The starting design is a nanobody set against a bacterial addiction module antidote protein of the HigA family, using all three binding loops (CDRs) and part of its framework. Effects on binding are read from computed structures and their scores, with nothing measured. Residues are numbered sequentially along each chain.

Target: MAYFKDGMPPIHPGEILREEYLVPLDMSANALAVALRVTAARINEIVREERGITPDTALRLARYFGGDARSWLNLQVNYDLKVAERDHGERIETEITPRDPAAAQAGRSPAAK

Starting design: QVQLQESGGGLVQAGGSLRLSCAASGSSISKYIMGWYRQAPGKQRELVAHSNRKGITIYADSVKGRFTISRDNAKNTVYLQMNSLKPEDTAVYYCNAELIRRGQLPINYWGQGTQVTVSS

This is the structural model for those sequences.
Amino acid sequence: MAYFKDGMPPIHPGEILREEYLVPLDMSANALAVALRVTAARINEIVREERGITPDTALRLARYFGGDARSWLNLQVNYDLKVAERDHGERIETEITPRDPAAAQAGRSPAAK
Amino acid sequence: QVQLQESGGGLVQAGGSLRLSCAASGSSISKYIMGWYRQAPGKQRELVAHSNRKGITIYADSVKGRFTISRDNAKNTVYLQMNSLKPEDTAVYYCNAELIRRGQLPINYWGQGTQVTVSS
């Protein structure tokens, strides 16, 4: 298991859609796809955490459930960043020299943000 | 775990009506999101009607106003009343029970299907 900077694995937006919306509303992914006027495959893949949320999907979710499409996109950006850190973070820190050496020391600290 | 058996399909003239039944055994339908799906030859299976455990329903646009899903918990049976049938409603109709639970991916149980054929 890869380590994450904050010690927490990434939360895929599909987990949020499934656990915070579909389960409490007792709604299937297929029923949501009908409501959003998108393919069943799109919603099922998101729910299975195999597909990300695009701006188009975020706008449809916000229209249907209320709230702000930006919130969905923030979840996606946070997920993508954590995955990139897991997969590439150590290599990137090794390959790229910070422009300010003092920032490099802080950035390598276990408490680095 | 739940077993589903559809019945009530057949040949009907356009404009006619049919009522499909889905008898469940092995588990109570009250535990599942119940749905009807259909698949025409060469096409993907599509949701027709969906009834959650609280009785909230969703219908495909193509059937809204013509089809009605309902539950009879005492008979452990789900129905699809199909009115104003059109030739494009011709398909094999499948009953589905979907189990959703916190922290787990959904599980789907399917019946074997019943043929509906709408003649012009």

At the centre lies a target loop, D26 to S28. Binder residues I33, N52, R53 and I100 gather around its D26, and binder H50 hydrogen-bonds to its S28. On one side, binder Y37, L47 and I58 meet the target helix bearing N30, A31 and V34, while binder D61 forms a salt bridge with target R37. On the other, CDR3 reaches target R18 and E19. This design is the initial reference, meaning the best so far, on which new swaps are made.

The first design combines Y59F and G103P. Binder Y59 grazes target V34, and the backbone of G103 hydrogen-bonds to target E19. The pair is predicted to be damaging. No reliable pose emerges; proline may restrict the CDR3 backbone, though the lost tyrosine hydroxyl could also matter.

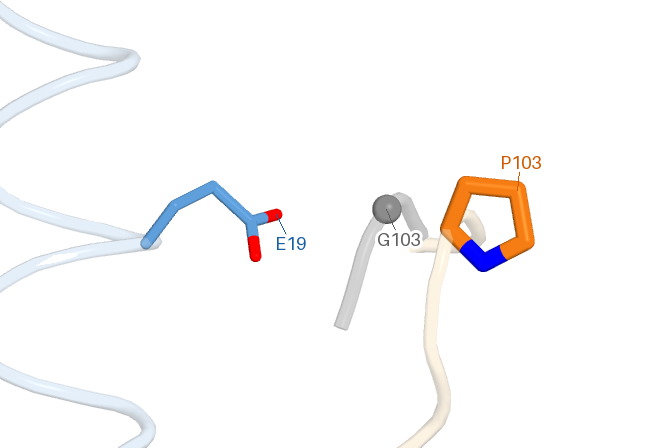
G103P near target E19, with the old residue gray, the new one orange and the target blue. Only one of the repeated predictions is pictured each time, with dashes for its possible hydrogen bonds; only those that persist from model to model count as bonds in the text.

Next come I33G and I100Y. In CDR1, I33 rests on target D26, M27 and S28, while I100 in CDR3 meets the same D26. Computed binding goes down sharply. The binder has no dependable placement, perhaps because glycine leaves a gap while tyrosine crowds the target loop.

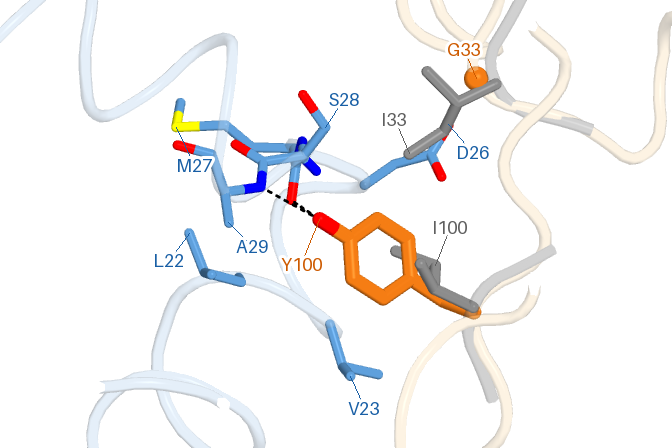
I33G and I100Y around target V23, D26, M27 and S28.

R53Q and L105A alter a CDR2 arginine that holds target D26 by a salt bridge and a backbone hydrogen bond, and a CDR3 leucine lying against target R18. This design is inferior by the score. Q53 still touches target D26 but makes neither bond, A105 has no stable partner, and binder N52 loses its hydrogen bond to the target backbone. These losses together plausibly explain the decline.

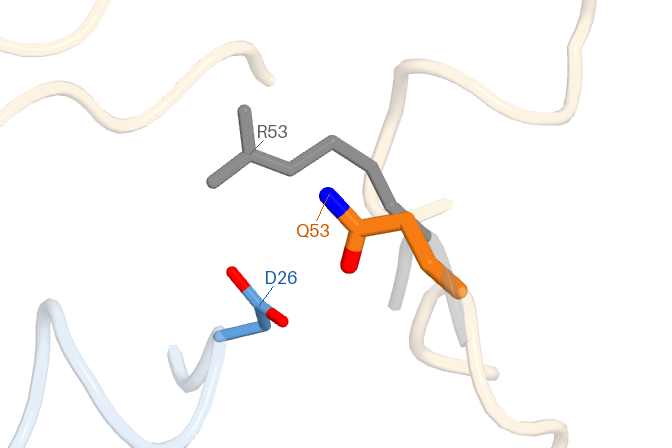
R53Q beside target D26.

Another design pairs R53Q with I33V, changing the salt-bridge partner of target D26 and shortening the isoleucine that spans target D26 to S28. It is predicted to be advantageous and becomes the reference. V33 touches only target D26, Q53 has no lasting contact, and binder H50 loses its hydrogen bond. However, binder K54 now bonds to the backbone of target P24 and leans on target D26, while binder I56 reaches target L25. CDR2 seems to settle differently, compensating for the salt bridge. Since R53Q appears in both a loss and a gain, its effect may depend on the accompanying swap.

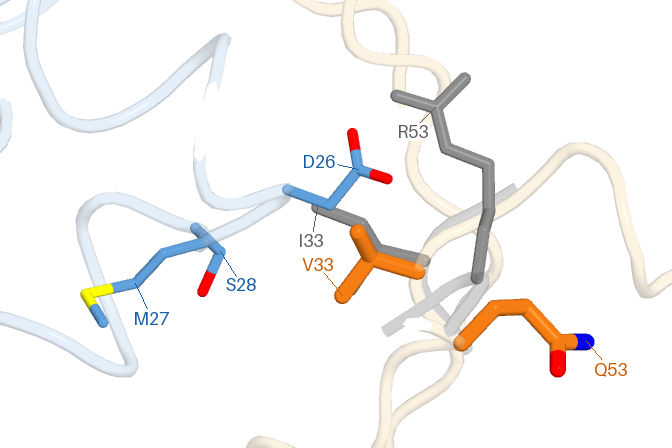
I33V and R53Q with target D26, M27 and S28.

On this background, N52Q and K54N change two CDR2 residues that flank target D26. N52 hydrogen-bonds to the target backbone at L25 and D26, and K54 does so at P24. The swaps are predicted to diminish binding greatly. No convincing complex forms, possibly because bonds to a backbone demand precise reach, and one side chain grows while the other shrinks.

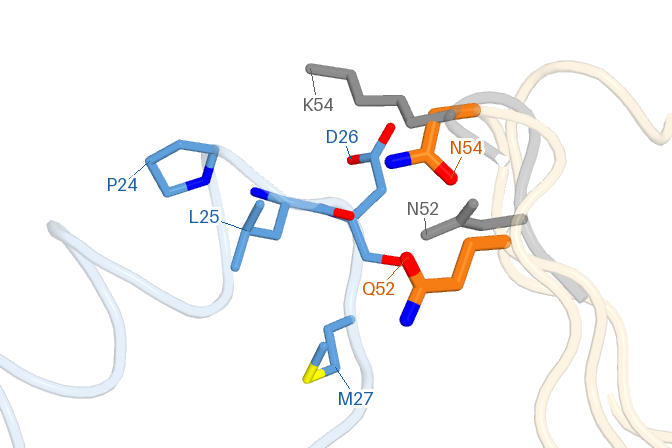
N52Q and K54N overlaid on the reference pose, with target P24 to M27.

K54Y replaces that same lysine, the partner of target P24 and D26, while R101S shortens a CDR3 arginine that brushes target E19 and V23. By the score, the result is far inferior. S101 keeps the faint contacts and Y54 still lies on target D26, but the bond to target P24 disappears and binder I56 leaves target L25 and M27. The lysine's amino group may help seat CDR2.

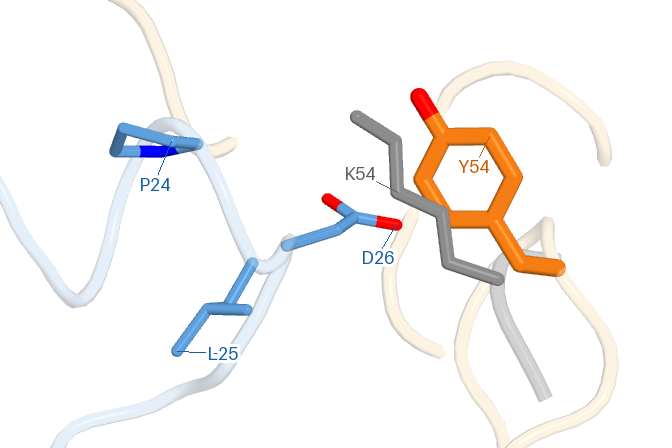
K54Y near target P24, L25 and D26.

R101S, at the fringe near target E19 and V23, is next combined with N52T, at the asparagine bonded to target L25 and D26. Computed binding falls steeply, and the pose is uncertain. Threonine is polar but probably too short to reproduce the amide's bonds, although R101S may share the blame.

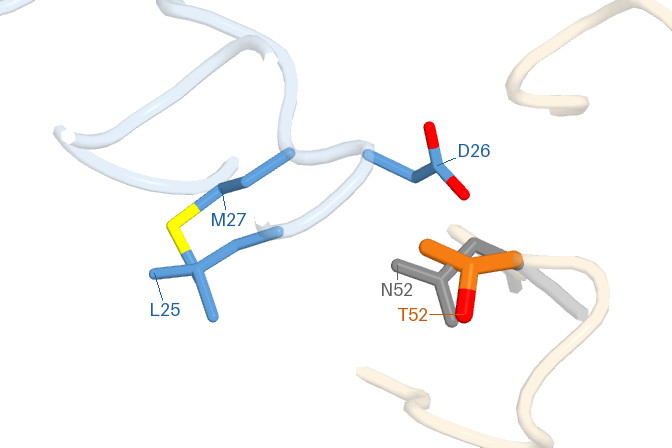
N52T alongside target L25, D26 and M27.

V33L enlarges a residue touching target D26, and I100V trims one that now covers target V23, D26 and M27. Together they are predicted to be severely damaging. There is no trustworthy pose to inspect, but the result suggests that shape matters around this loop, since both positions remain hydrophobic.

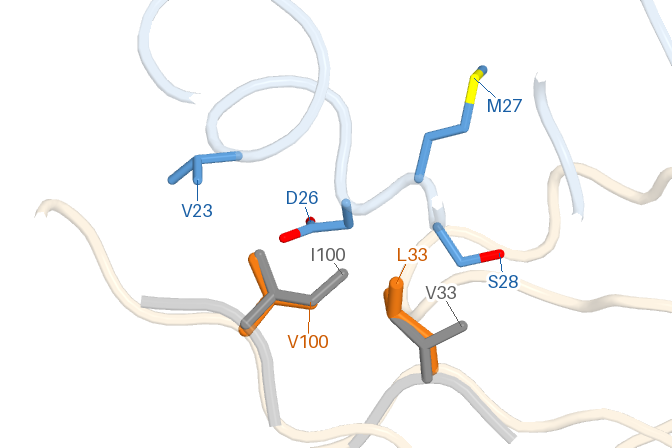
V33L and I100V with target V23, D26, M27 and S28.

In CDR3, E98L removes a negative charge resting against target S28, and L105D adds one where leucine skims target R18 and V47. This design scores far below the reference. Its placement is unresolved, so contacts cannot tell whether the lost polar group or the new charge is responsible.

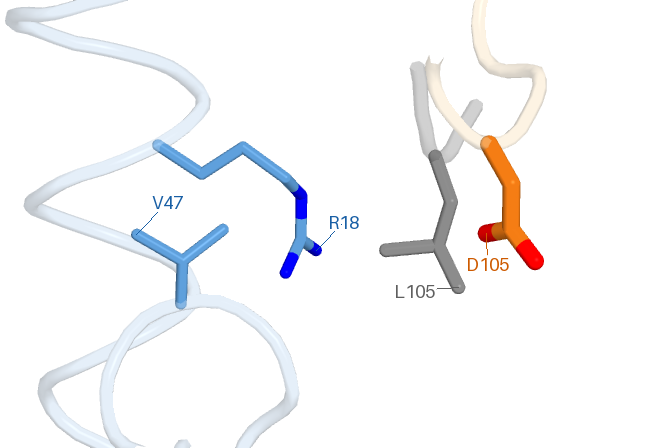
L105D overlaid on the reference pose, near target R18 and V47.

H50R and N52L act on CDR2, where histidine sits against target A31 and asparagine bonds to the target loop's backbone. A large drop in binding is predicted, with no settled arrangement of the chains. The leucine side chain cannot form hydrogen bonds, and a long, charged arginine probably suits the small alanine surface poorly.

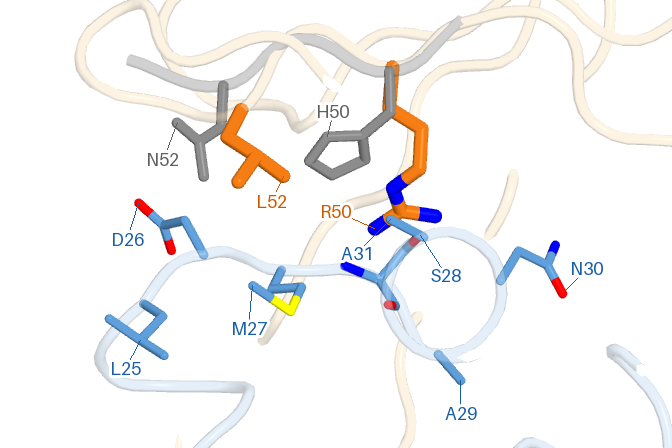
H50R and N52L overlaid on the reference pose, with target L25 to A31.

The following design carries V33D, at the contact with target D26, and Y59W, at a glancing contact with target V34. It is predicted to be highly damaging. The complex is left ill-defined. Repulsion between two aspartates is a likely cause, though tryptophan's bulk may contribute.

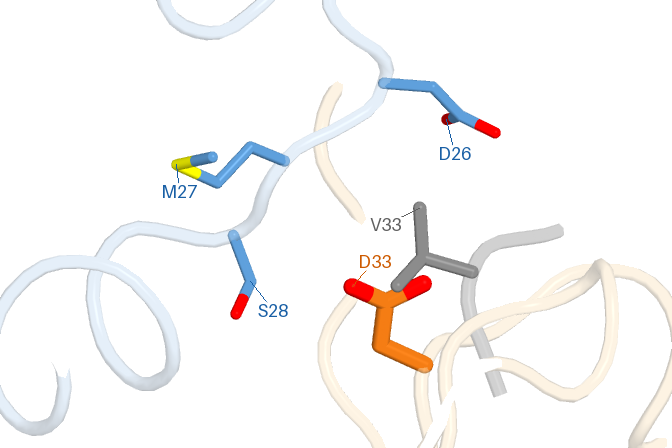
V33D beside target D26, M27 and S28.

I58V shortens a CDR2 residue lying on target A31 and V34. Its companion, R102S, replaces a CDR3 arginine that bonds to the backbone of target E19 and forms a salt bridge with target E20. Computed binding goes down heavily. No credible pose remains, perhaps because the hold on both target helices loosens at once.

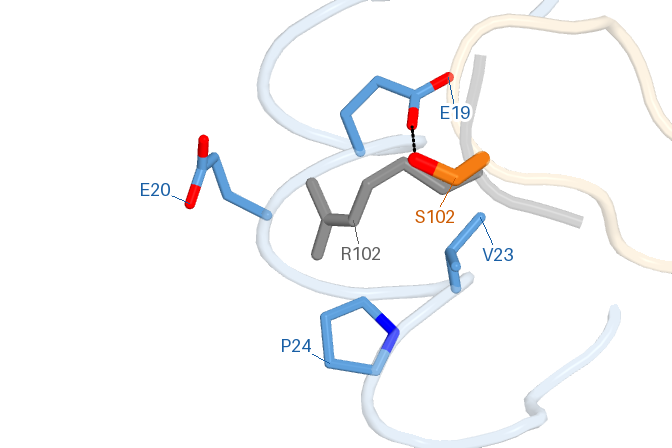
R102S near target E19, E20, V23 and P24.

I100P and Q104E both fall in CDR3, where I100 covers target V23, D26 and M27 and Q104 lightly meets target R18 and E19. The design is much inferior by the score and cannot be placed with confidence. Proline may distort the loop and sacrifice packing, while glutamate could be repelled by target E19.

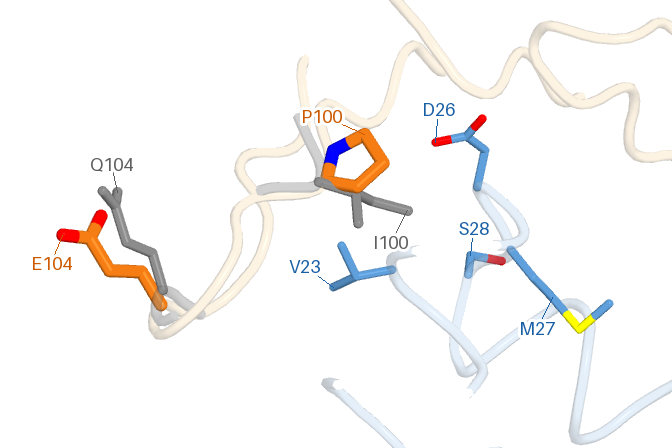
I100P and Q104E with target V23, D26, M27 and S28.

N52Q and E98D keep their functional groups but change length by one carbon, at the contacts with the target's L25 and D26 backbone and with its S28, respectively. They are predicted to diminish binding sharply, and the model finds no firm pose. Every design replacing N52 has lost ground, which suggests that its exact geometry matters, although it is never changed alone.

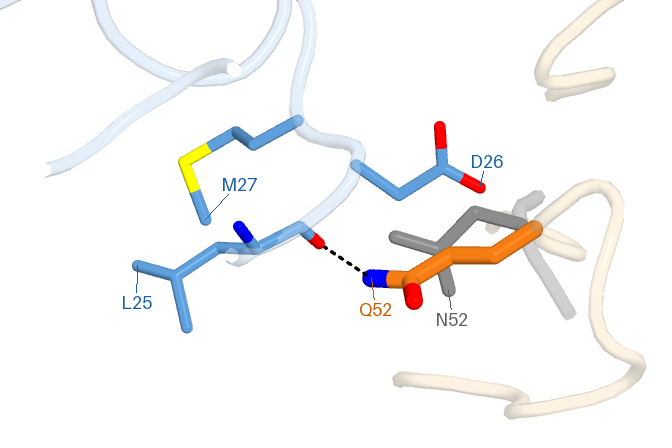
N52Q near target L25, D26 and M27.

I56L reshapes a CDR2 side chain resting on target L25 and M27, and L105R puts a charge where leucine only skirts target R18 and V47. Computed binding goes up, and both swaps pass into the reference. L56 keeps only target M27, R105 has no consistent contact, and binder E98 leaves target S28. The contacts do not explain this gain.

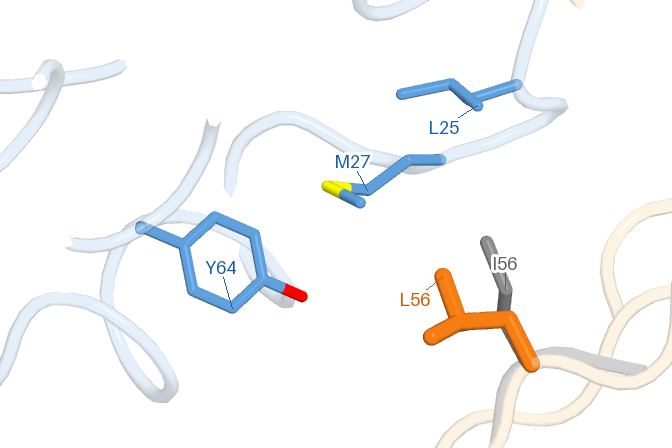
I56L among target L25, M27 and Y64.

From there, H50K changes the histidine on target A31, and I100V shortens the isoleucine over target V23, D26 and M27. The combination is predicted to be strongly damaging. No reliable complex results. Lysine may be costly to bury, and a second poor showing for valine hints that binder position 100 needs isoleucine's extra carbon.

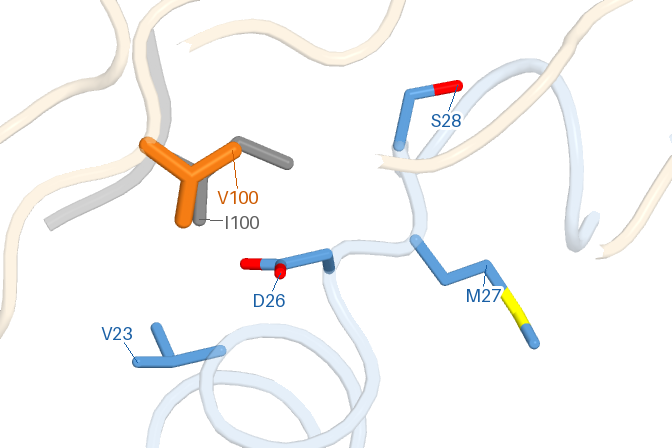
I100V overlaid on the reference pose, with target V23, D26, M27 and S28.

H50F and G103K alter the same histidine on target A31 and the glycine whose backbone bonds to target E19. They are predicted to boost binding greatly, giving a new reference. F50 contacts target M27 as well as A31, binder I58 extends to target A35, and K103 preserves the backbone bond. A nonpolar ring plausibly suits this methionine and alanine patch better than histidine, arginine or lysine does, though K103 may share the credit.

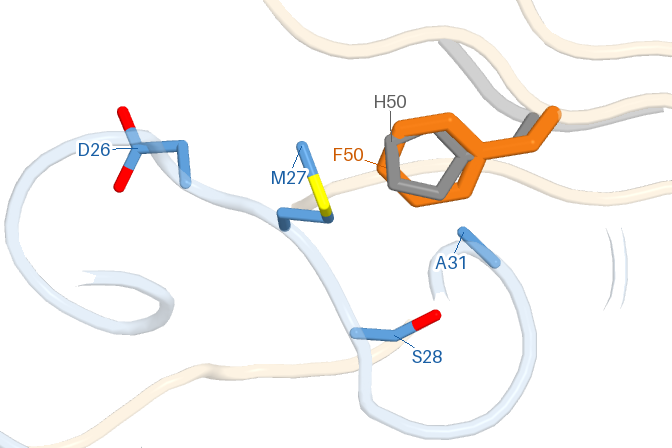
H50F with target D26, M27, S28 and A31.

I58W and R102W introduce two tryptophans, where I58 lies along target A31, V34 and A35 and R102 now rests on target V23. The design is far inferior by the score, so the reference stands. Its pose is indeterminate; the large rings may not fit, particularly against the helix at binder position 58.

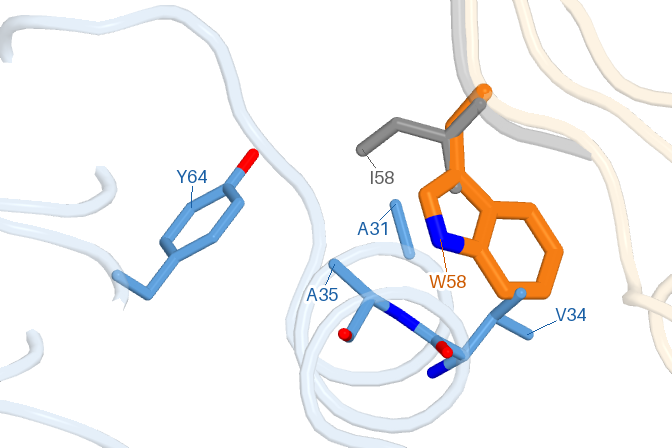
I58W overlaid on the reference pose, near target A31, V34, A35 and Y64.

The best design overall carries I33V, H50F, R53Q, I56L, G103K and L105R. It is far superior to the start by the score, and its interface is predicted with confidence.

Final design: QVQLQESGGGLVQAGGSLRLSCAASGSSISKYVMGWYRQAPGKQRELVAFSNQKGLTIYADSVKGRFTISRDNAKNTVYLQMNSLKPEDTAVYYCNAELIRRKQRPINYWGQGTQVTVSS

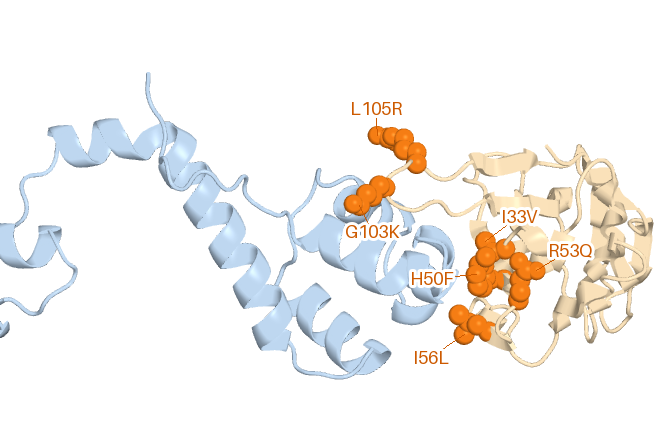
The final complex, with the target pale blue, the binder pale orange and side chains that differ from the start as orange spheres.

For this target, the predictions favor a binder that surrounds the D26 and M27 loop with precise hydrogen bonds and closely fitting nonpolar groups. Binder N52 and K54 bond to the target backbone from P24 to D26, and the lysine also pairs with that aspartate's charge. Binder V33, L56 and I100 supply aliphatic packing, while F50 spans target M27 and A31. Along the adjoining helix, the favored binder residues are the medium-sized hydrophobes L47 and I58, with Y37 bonding to target N30. At the edges, binder D61 pairs with target R37, R102 rests on target V23, and the backbone of K103 bonds to target E19. Binder K64 and R105 lie near the like charges of target R37 and R48, so those placements are not features to copy.

Because the swaps come in pairs, the warnings are inferences. The predictions argue against replacing binder N52, K54 or I100, and against glycine or an acid at position 33, a positive charge at 50, a bulky ring at 58, or proline at 100 or 103. Near the central target loop, even one carbon more or less deserves caution.